User: The target is an HNH domain-containing protein from an unclassified Geomicrobium.

Target sequence: MSTCELCGRHPVKCTTHHLLPKVEGGTFGETANLCIPCHKQIHALYTNQEIAARLTTIRALKEDAKLRSFIRWIRKQSPNTIPRTKKSNERRKKER

Starting minibinder: SSEERDRRILEAITMNFYMTLENGGPASVAIRDAIEDAREEGVNPDMFAEVMMPVIVTALAREARQQ

All structures and binding changes discussed here are computational predictions, not experimental observations. What happens on mutating the binder's Thr20 to Val?

Expert: The modelled interface deteriorates. Thr20, in the first helix, hydrogen-bonds to the target's Trp73. Valine is similar in size but lacks the hydroxyl, so losing that bond is a plausible cause, though the variant cannot be placed reliably on the target. Thr20 stays.

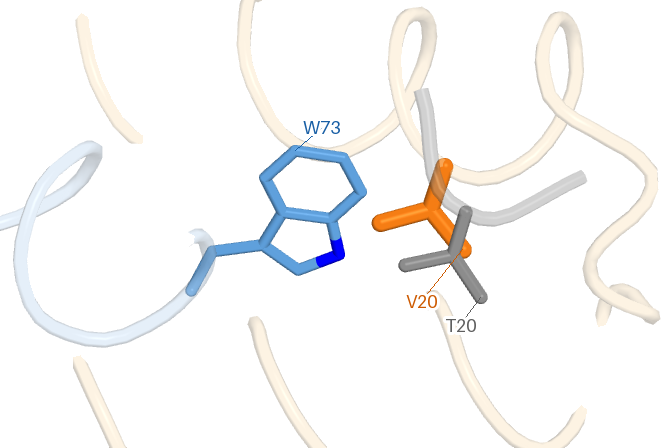
Binder Thr20 to Val beside target Trp73, with the old side chain gray, the new one orange and target residues blue. Here and below, any dashes link polar atoms that lie close in one sampled model; the text goes by what most predictions agree on, which may be fewer bonds.

User: What about Arg8 to Glu in the same helix?

Expert: The predicted effect is positive. Arg8 only grazes the target's Lys66, whereas Glu8 packs against it, probably helped by replacing a positive charge with a negative one beside the lysine. The binder's Asp37 also gains packing against target Ser69. This becomes the best design so far.

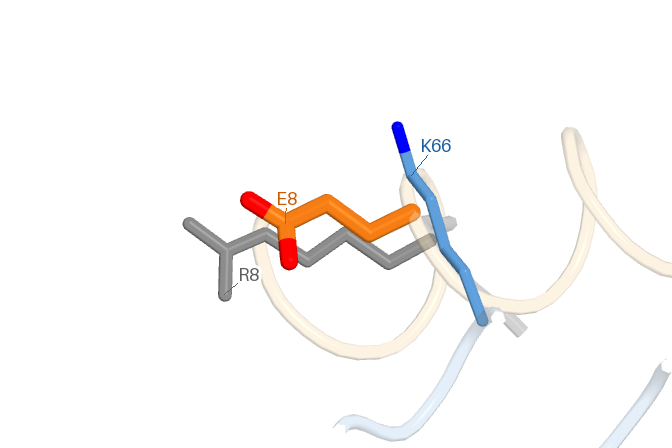
Binder Arg8 to Glu beside target Lys66.

User: With Glu8 in place, how does Ile13 to Tyr fare?

Expert: The modelled interface deteriorates sharply. Ile13, in the first helix, hardly reaches the target's Ser69. Tyrosine rests against that serine, while binder Asp37 loses its packing there, suggesting that the ring crowds the site. Added packing between binder Asp33 and target Lys76 does not compensate, and Ile13 is retained.

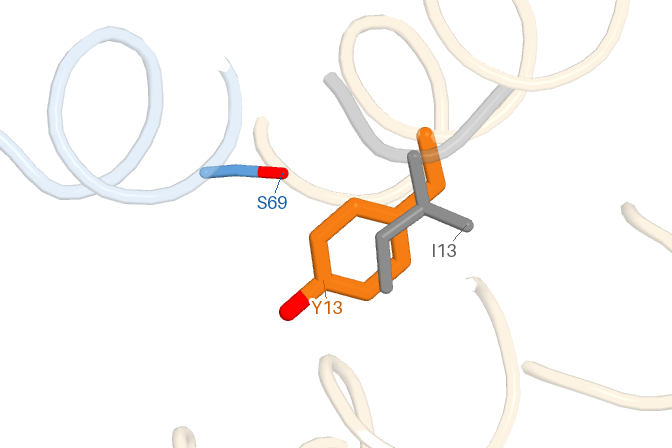
Binder Ile13 to Tyr next to target Ser69.

User: And Glu11 to Arg?

Expert: The predicted effect is strongly negative. From the first helix, Glu11 forms a salt bridge with the target's Lys66 and a hydrogen bond to its Asn89 backbone, despite lying near the like-charged target Glu90. Arginine holds no lasting contact and may be repelled by Lys66, so Glu11 stays.

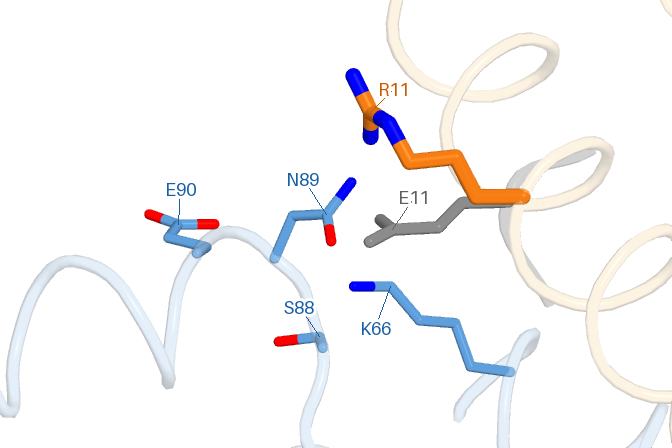
Binder Glu11 to Arg with target Lys66, Ser88, Asn89 and Glu90.

User: What does Asn23 to Leu do?

Expert: It improves the modelled interface. Near the end of the first helix, Asn23 lies against the target's Pro83, while leucine settles against its Trp73 and Thr81. A nonpolar side chain likely suits the tryptophan ring and threonine methyl group. Leu23 joins Glu8 in the best design so far.

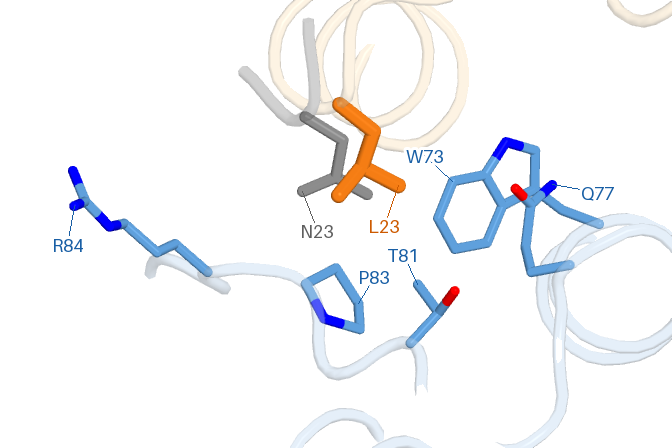
Binder Asn23 to Leu among target Trp73, Gln77, Thr81, Pro83 and Arg84.

User: How about Tyr18 to Asp?

Expert: The modelled interface deteriorates greatly. Tyr18, in the first helix, has no consistent contact with the target, and the variant has no dependable bound arrangement, so contacts do not explain the loss. The mutation is dropped.

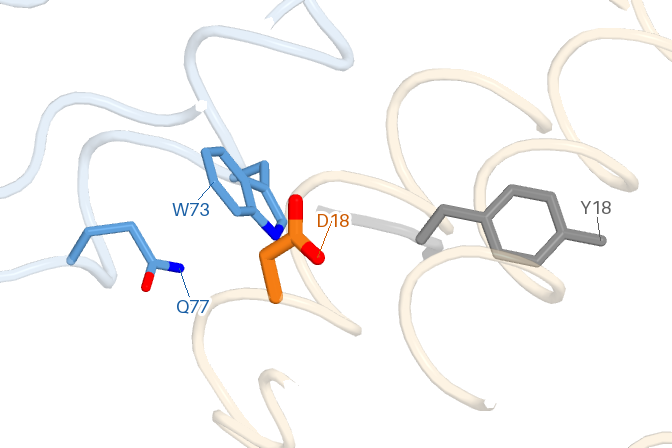
Binder Tyr18 to Asp, overlaid on the earlier design's pose, with target Trp73 and Gln77.

User: What follows from Ile9 to Leu?

Expert: The predicted effect is neutral. Both side chains pack against the target's Ala65 from the first helix, and their equal size and nonpolar character seem to make them interchangeable here. Ile9 is kept.

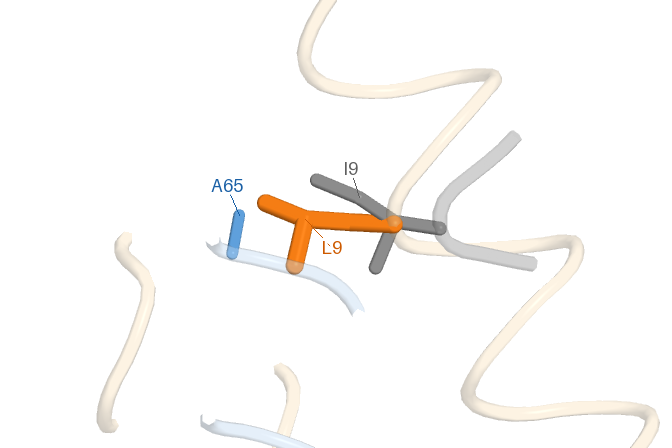
Binder Ile9 to Leu beside target Ala65.

User: Suppose a variant combines Ile9 to Val with Gly25 to Lys?

Expert: The modelled interface improves. The shorter Val9 only brushes the target's Ala65, where isoleucine packs. In the loop between the binder's helices, Gly25 has no stable target contact, but Lys25 reaches out to hydrogen-bond with target Gln77. That bond may help, although neither mutation is tested alone. Both enter the best design so far.

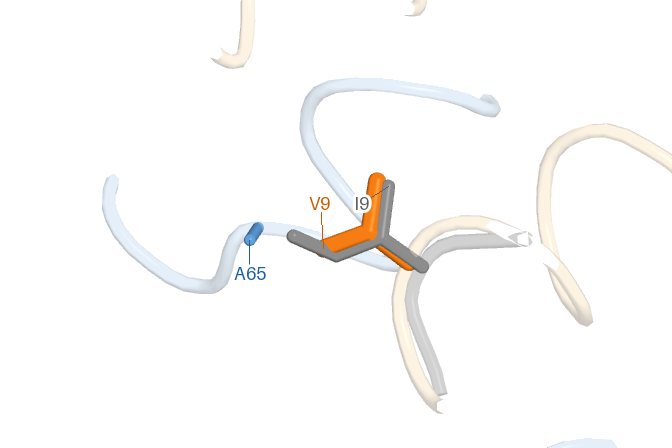
Binder Ile9 to Val beside target Ala65.

User: From there, what about Glu11 to Asp?

Expert: The modelled interface holds about level. Glu11 has a salt bridge to the target's Lys66, packs against its Ser88 and Asn89, and hydrogen-bonds to its Asn89 and Glu90 backbone. The shorter aspartate keeps just a faint contact with Asn89. Given the arginine result, negative charge may matter more than these particular contacts. Glu11 remains.

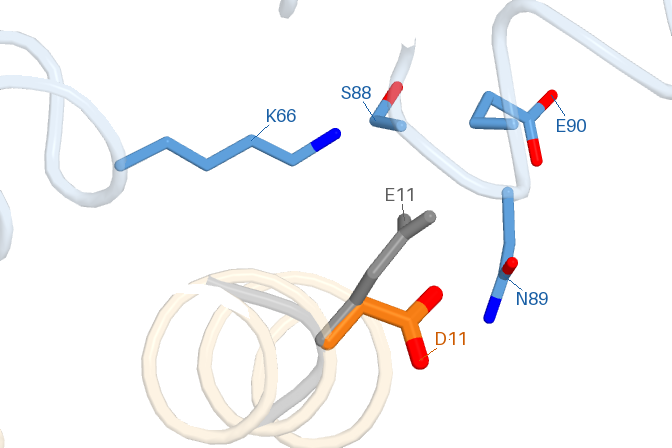
Binder Glu11 to Asp with target Lys66, Ser88, Asn89 and Glu90.

User: How does Leu23 to Asp turn out?

Expert: It has a large negative predicted effect. Leu23 packs against the target's Trp73 and Thr81, whereas the variant's placement is too uncertain to assign contacts. A charged group would presumably be costly to withdraw from water at this largely nonpolar patch. Leu23 stays.

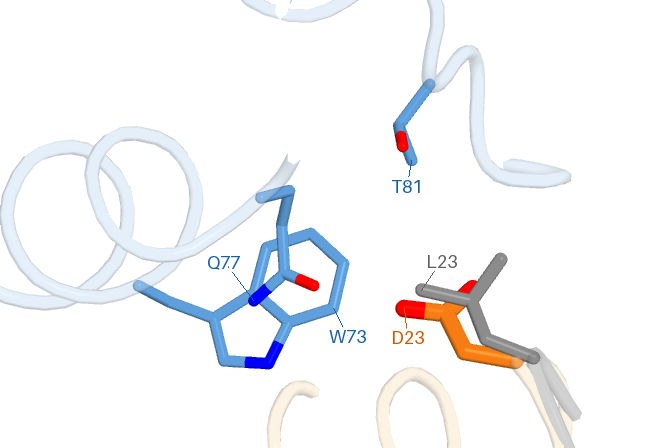
Binder Leu23 to Asp, overlaid on the earlier design's pose, with target Trp73, Gln77 and Thr81.

User: What about Tyr18 to Asp together with Ala27 to Val?

Expert: The predicted effect is roughly neutral. Neither position 18 in the first helix nor position 27 in the second engages the target consistently, before or after. This pair alone cannot show whether valine offsets the aspartate, and it is not carried forward.

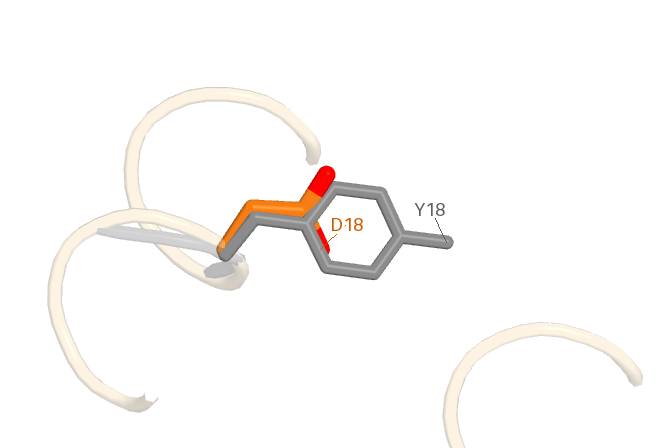
Binder Tyr18 to Asp, with no target residue near enough to draw.

User: And Tyr18 to Asp alone, on the best design so far?

Expert: Again the modelled interface is about as good, so Val27 is not needed to tolerate it. Position 18 still has no regular target partner, though binder Glu22 gains a salt bridge with target Lys86. The same mutation is very damaging before Val9 and Lys25 are present, so its effect may depend on the surrounding sequence, for reasons the contacts leave unclear. Tyr18 is kept.

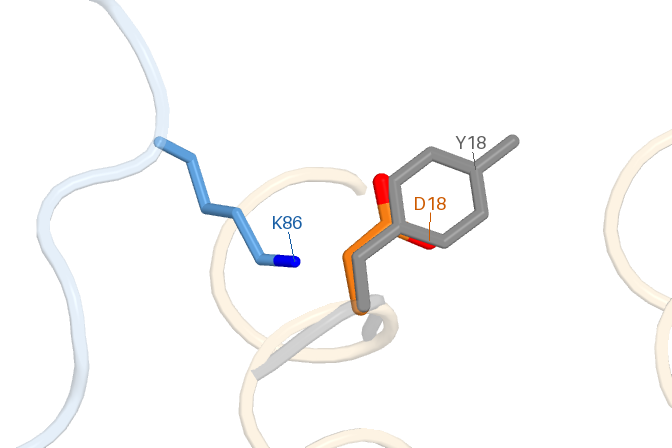
Binder Tyr18 to Asp with target Lys86.

User: What happens with Lys25 to Gln plus Asp33 to Tyr?

Expert: There is little net predicted effect. Gln25 preserves the loop's hydrogen bond to the target's Gln77. In the second helix, Tyr33 gives up aspartate's salt bridge with target Lys76 but still packs there, and also meets target Trp73. Added packing may balance the lost charge pair. Neither mutation is adopted.

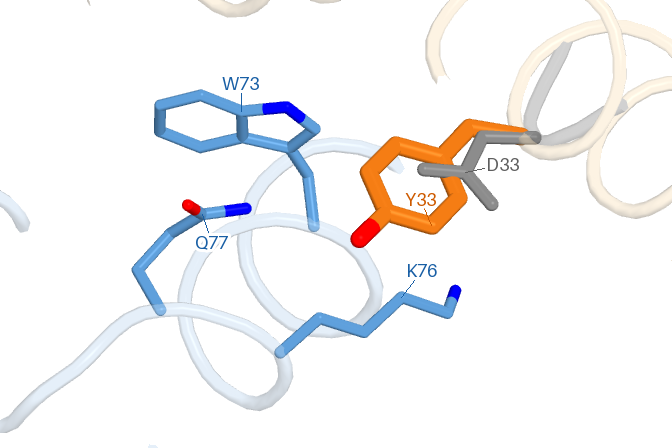
Binder Asp33 to Tyr with target Trp73, Lys76 and Gln77.

User: How about Ala12 to Ser with Ile13 to Met, both in the first helix?

Expert: The modelled interface neither improves nor deteriorates appreciably. Ser12 retains alanine's packing against the target's Lys66 and adds hydrogen bonds to that residue's backbone and to target Ser69. Met13, like isoleucine, only skims Ser69. Elsewhere, binder Glu41 gains packing against target Arg72, while binder Glu11 loses its bond to the target's Asn89 backbone. The gains and losses may cancel, and the pair is left out.

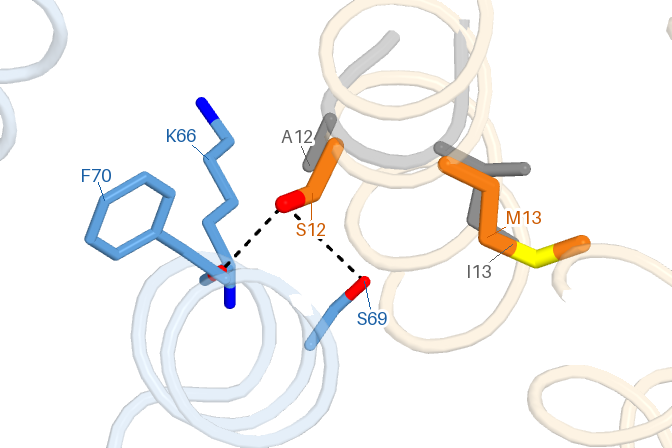
Binder Ala12 to Ser and Ile13 to Met with target Lys66, Ser69 and Phe70.

User: What does Ala27 to Val do by itself?

Expert: Its predicted effect is neutral. Neither side chain makes a persistent target contact from this second-helix position, so the extra bulk apparently has little to act on. Ala27 stays.

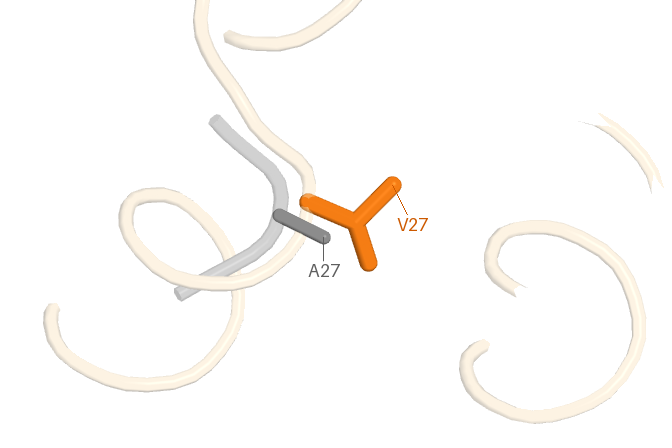
Binder Ala27 to Val, with no target residue near enough to draw.

User: And Leu23 to Tyr?

Expert: The modelled interface deteriorates severely. Tyrosine keeps leucine's packing against the target's Trp73 and Thr81, and adds packing with its Pro83 and a hydrogen bond to its Ile82 backbone. Binder Glu41 gains packing against target Arg72, but binder Met15 loses it against target Ser88. These contacts do not readily explain so large a loss; perhaps the bulky ring shifts how the helix sits. Leu23 is retained.

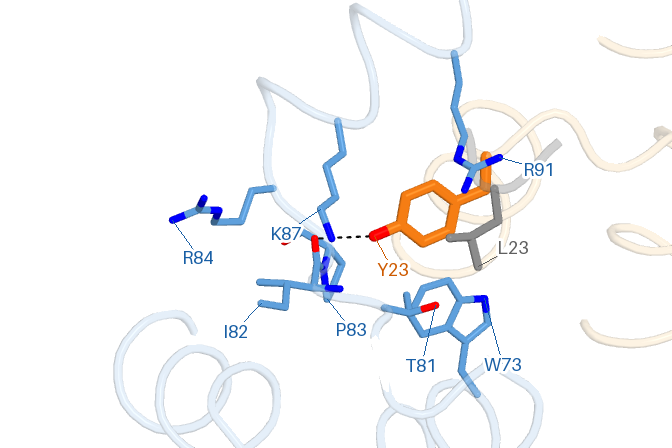
Binder Leu23 to Tyr amid target residues including Trp73, Thr81, Ile82 and Pro83.

User: What comes of Glu22 to Ile?

Expert: The predicted effect is negative. Glu22, in the first helix, lightly touches the target's Arg84. Isoleucine makes only glancing contact with target Arg84 and Lys86, and binder Met15 loses its packing against target Ser88. An acidic side chain probably suits these basic neighbours better, and Glu22 stays.

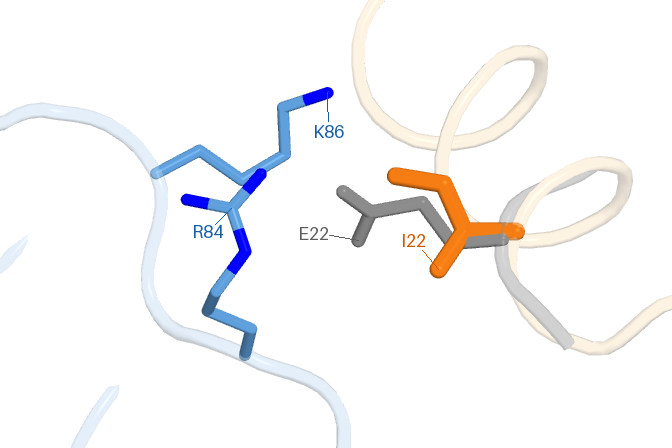
Binder Glu22 to Ile near target Arg84 and Lys86.

User: What about Leu23 to Asn, restoring the starting residue?

Expert: The modelled interface deteriorates by a wide margin. Leucine's packing against the target's Trp73 and Thr81 gives way to marginal contacts with those two and with target Gln77 and Pro83. This supports the inference that the site prefers a medium-sized nonpolar side chain. Leu23 remains.

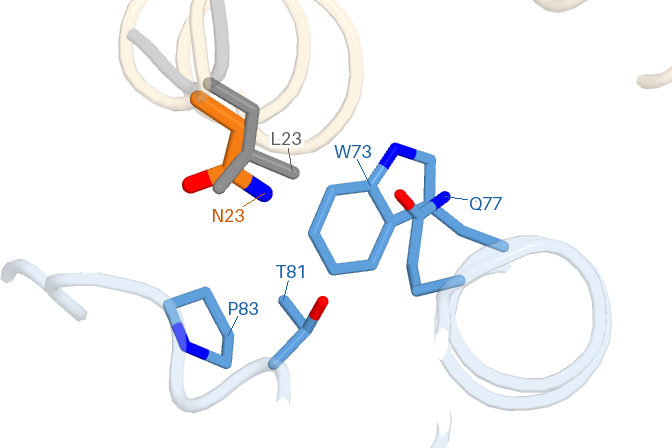
Binder Leu23 to Asn with target Trp73, Gln77, Thr81 and Pro83.

User: Which design is best overall, and what does this target want from a binder?

Expert: The best carries Arg8 to Glu, Ile9 to Val, Asn23 to Leu and Gly25 to Lys. Its modelled interface improves greatly on the start and is predicted with confidence.

Final sequence: SSEERDREVLEAITMNFYMTLELGKPASVAIRDAIEDAREEGVNPDMFAEVMMPVIVTALAREARQQ

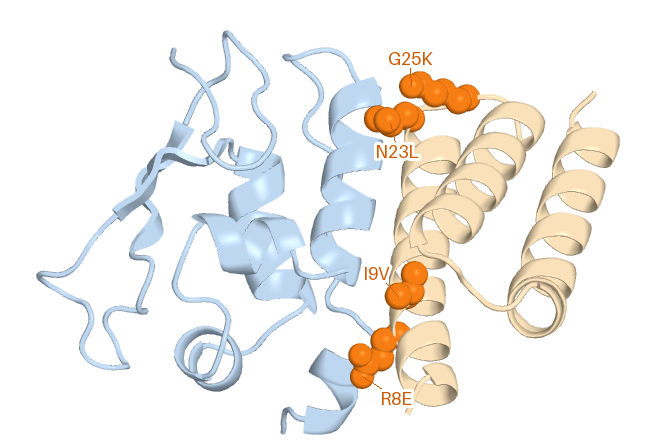
The final complex, with the target pale blue, the binder pale orange and side chains that differ from the start as orange spheres.

The predictions favor a nonpolar centre flanked by acidic residues. In the centre, binder Met15 packs against target Leu45 and Ser88, Met19 against target Phe70, Trp73 and Pro83, and Leu23 against target Trp73 and Thr81. Hydrogen bonds accompany this packing: binder Asn16 to target Ser69 and Trp73, Thr20 to target Trp73, and lysine or glutamine at position 25 to target Gln77.

Around it, binder Glu8 and Glu11 meet target Lys66, with aspartate also tolerated at 11. On the second helix, Asp33 and Glu36 pair with target Lys76, Asp37 with target Arg72, and Glu41 with target Arg68 and Arg72. Binder positions 15, 16, 19, 36, 37 and 41 are never varied, so their roles rest on modelled contacts alone.

In the binder, the predictions favor keeping leucine at 23 over asparagine, aspartate or tyrosine, and avoiding arginine at 8 and 11, tyrosine at 13, valine at 20 and isoleucine at 22. Aspartate at 18 brings no predicted gain and is harmful in one setting. Suitable size and charge appear to count for more than extra contacts.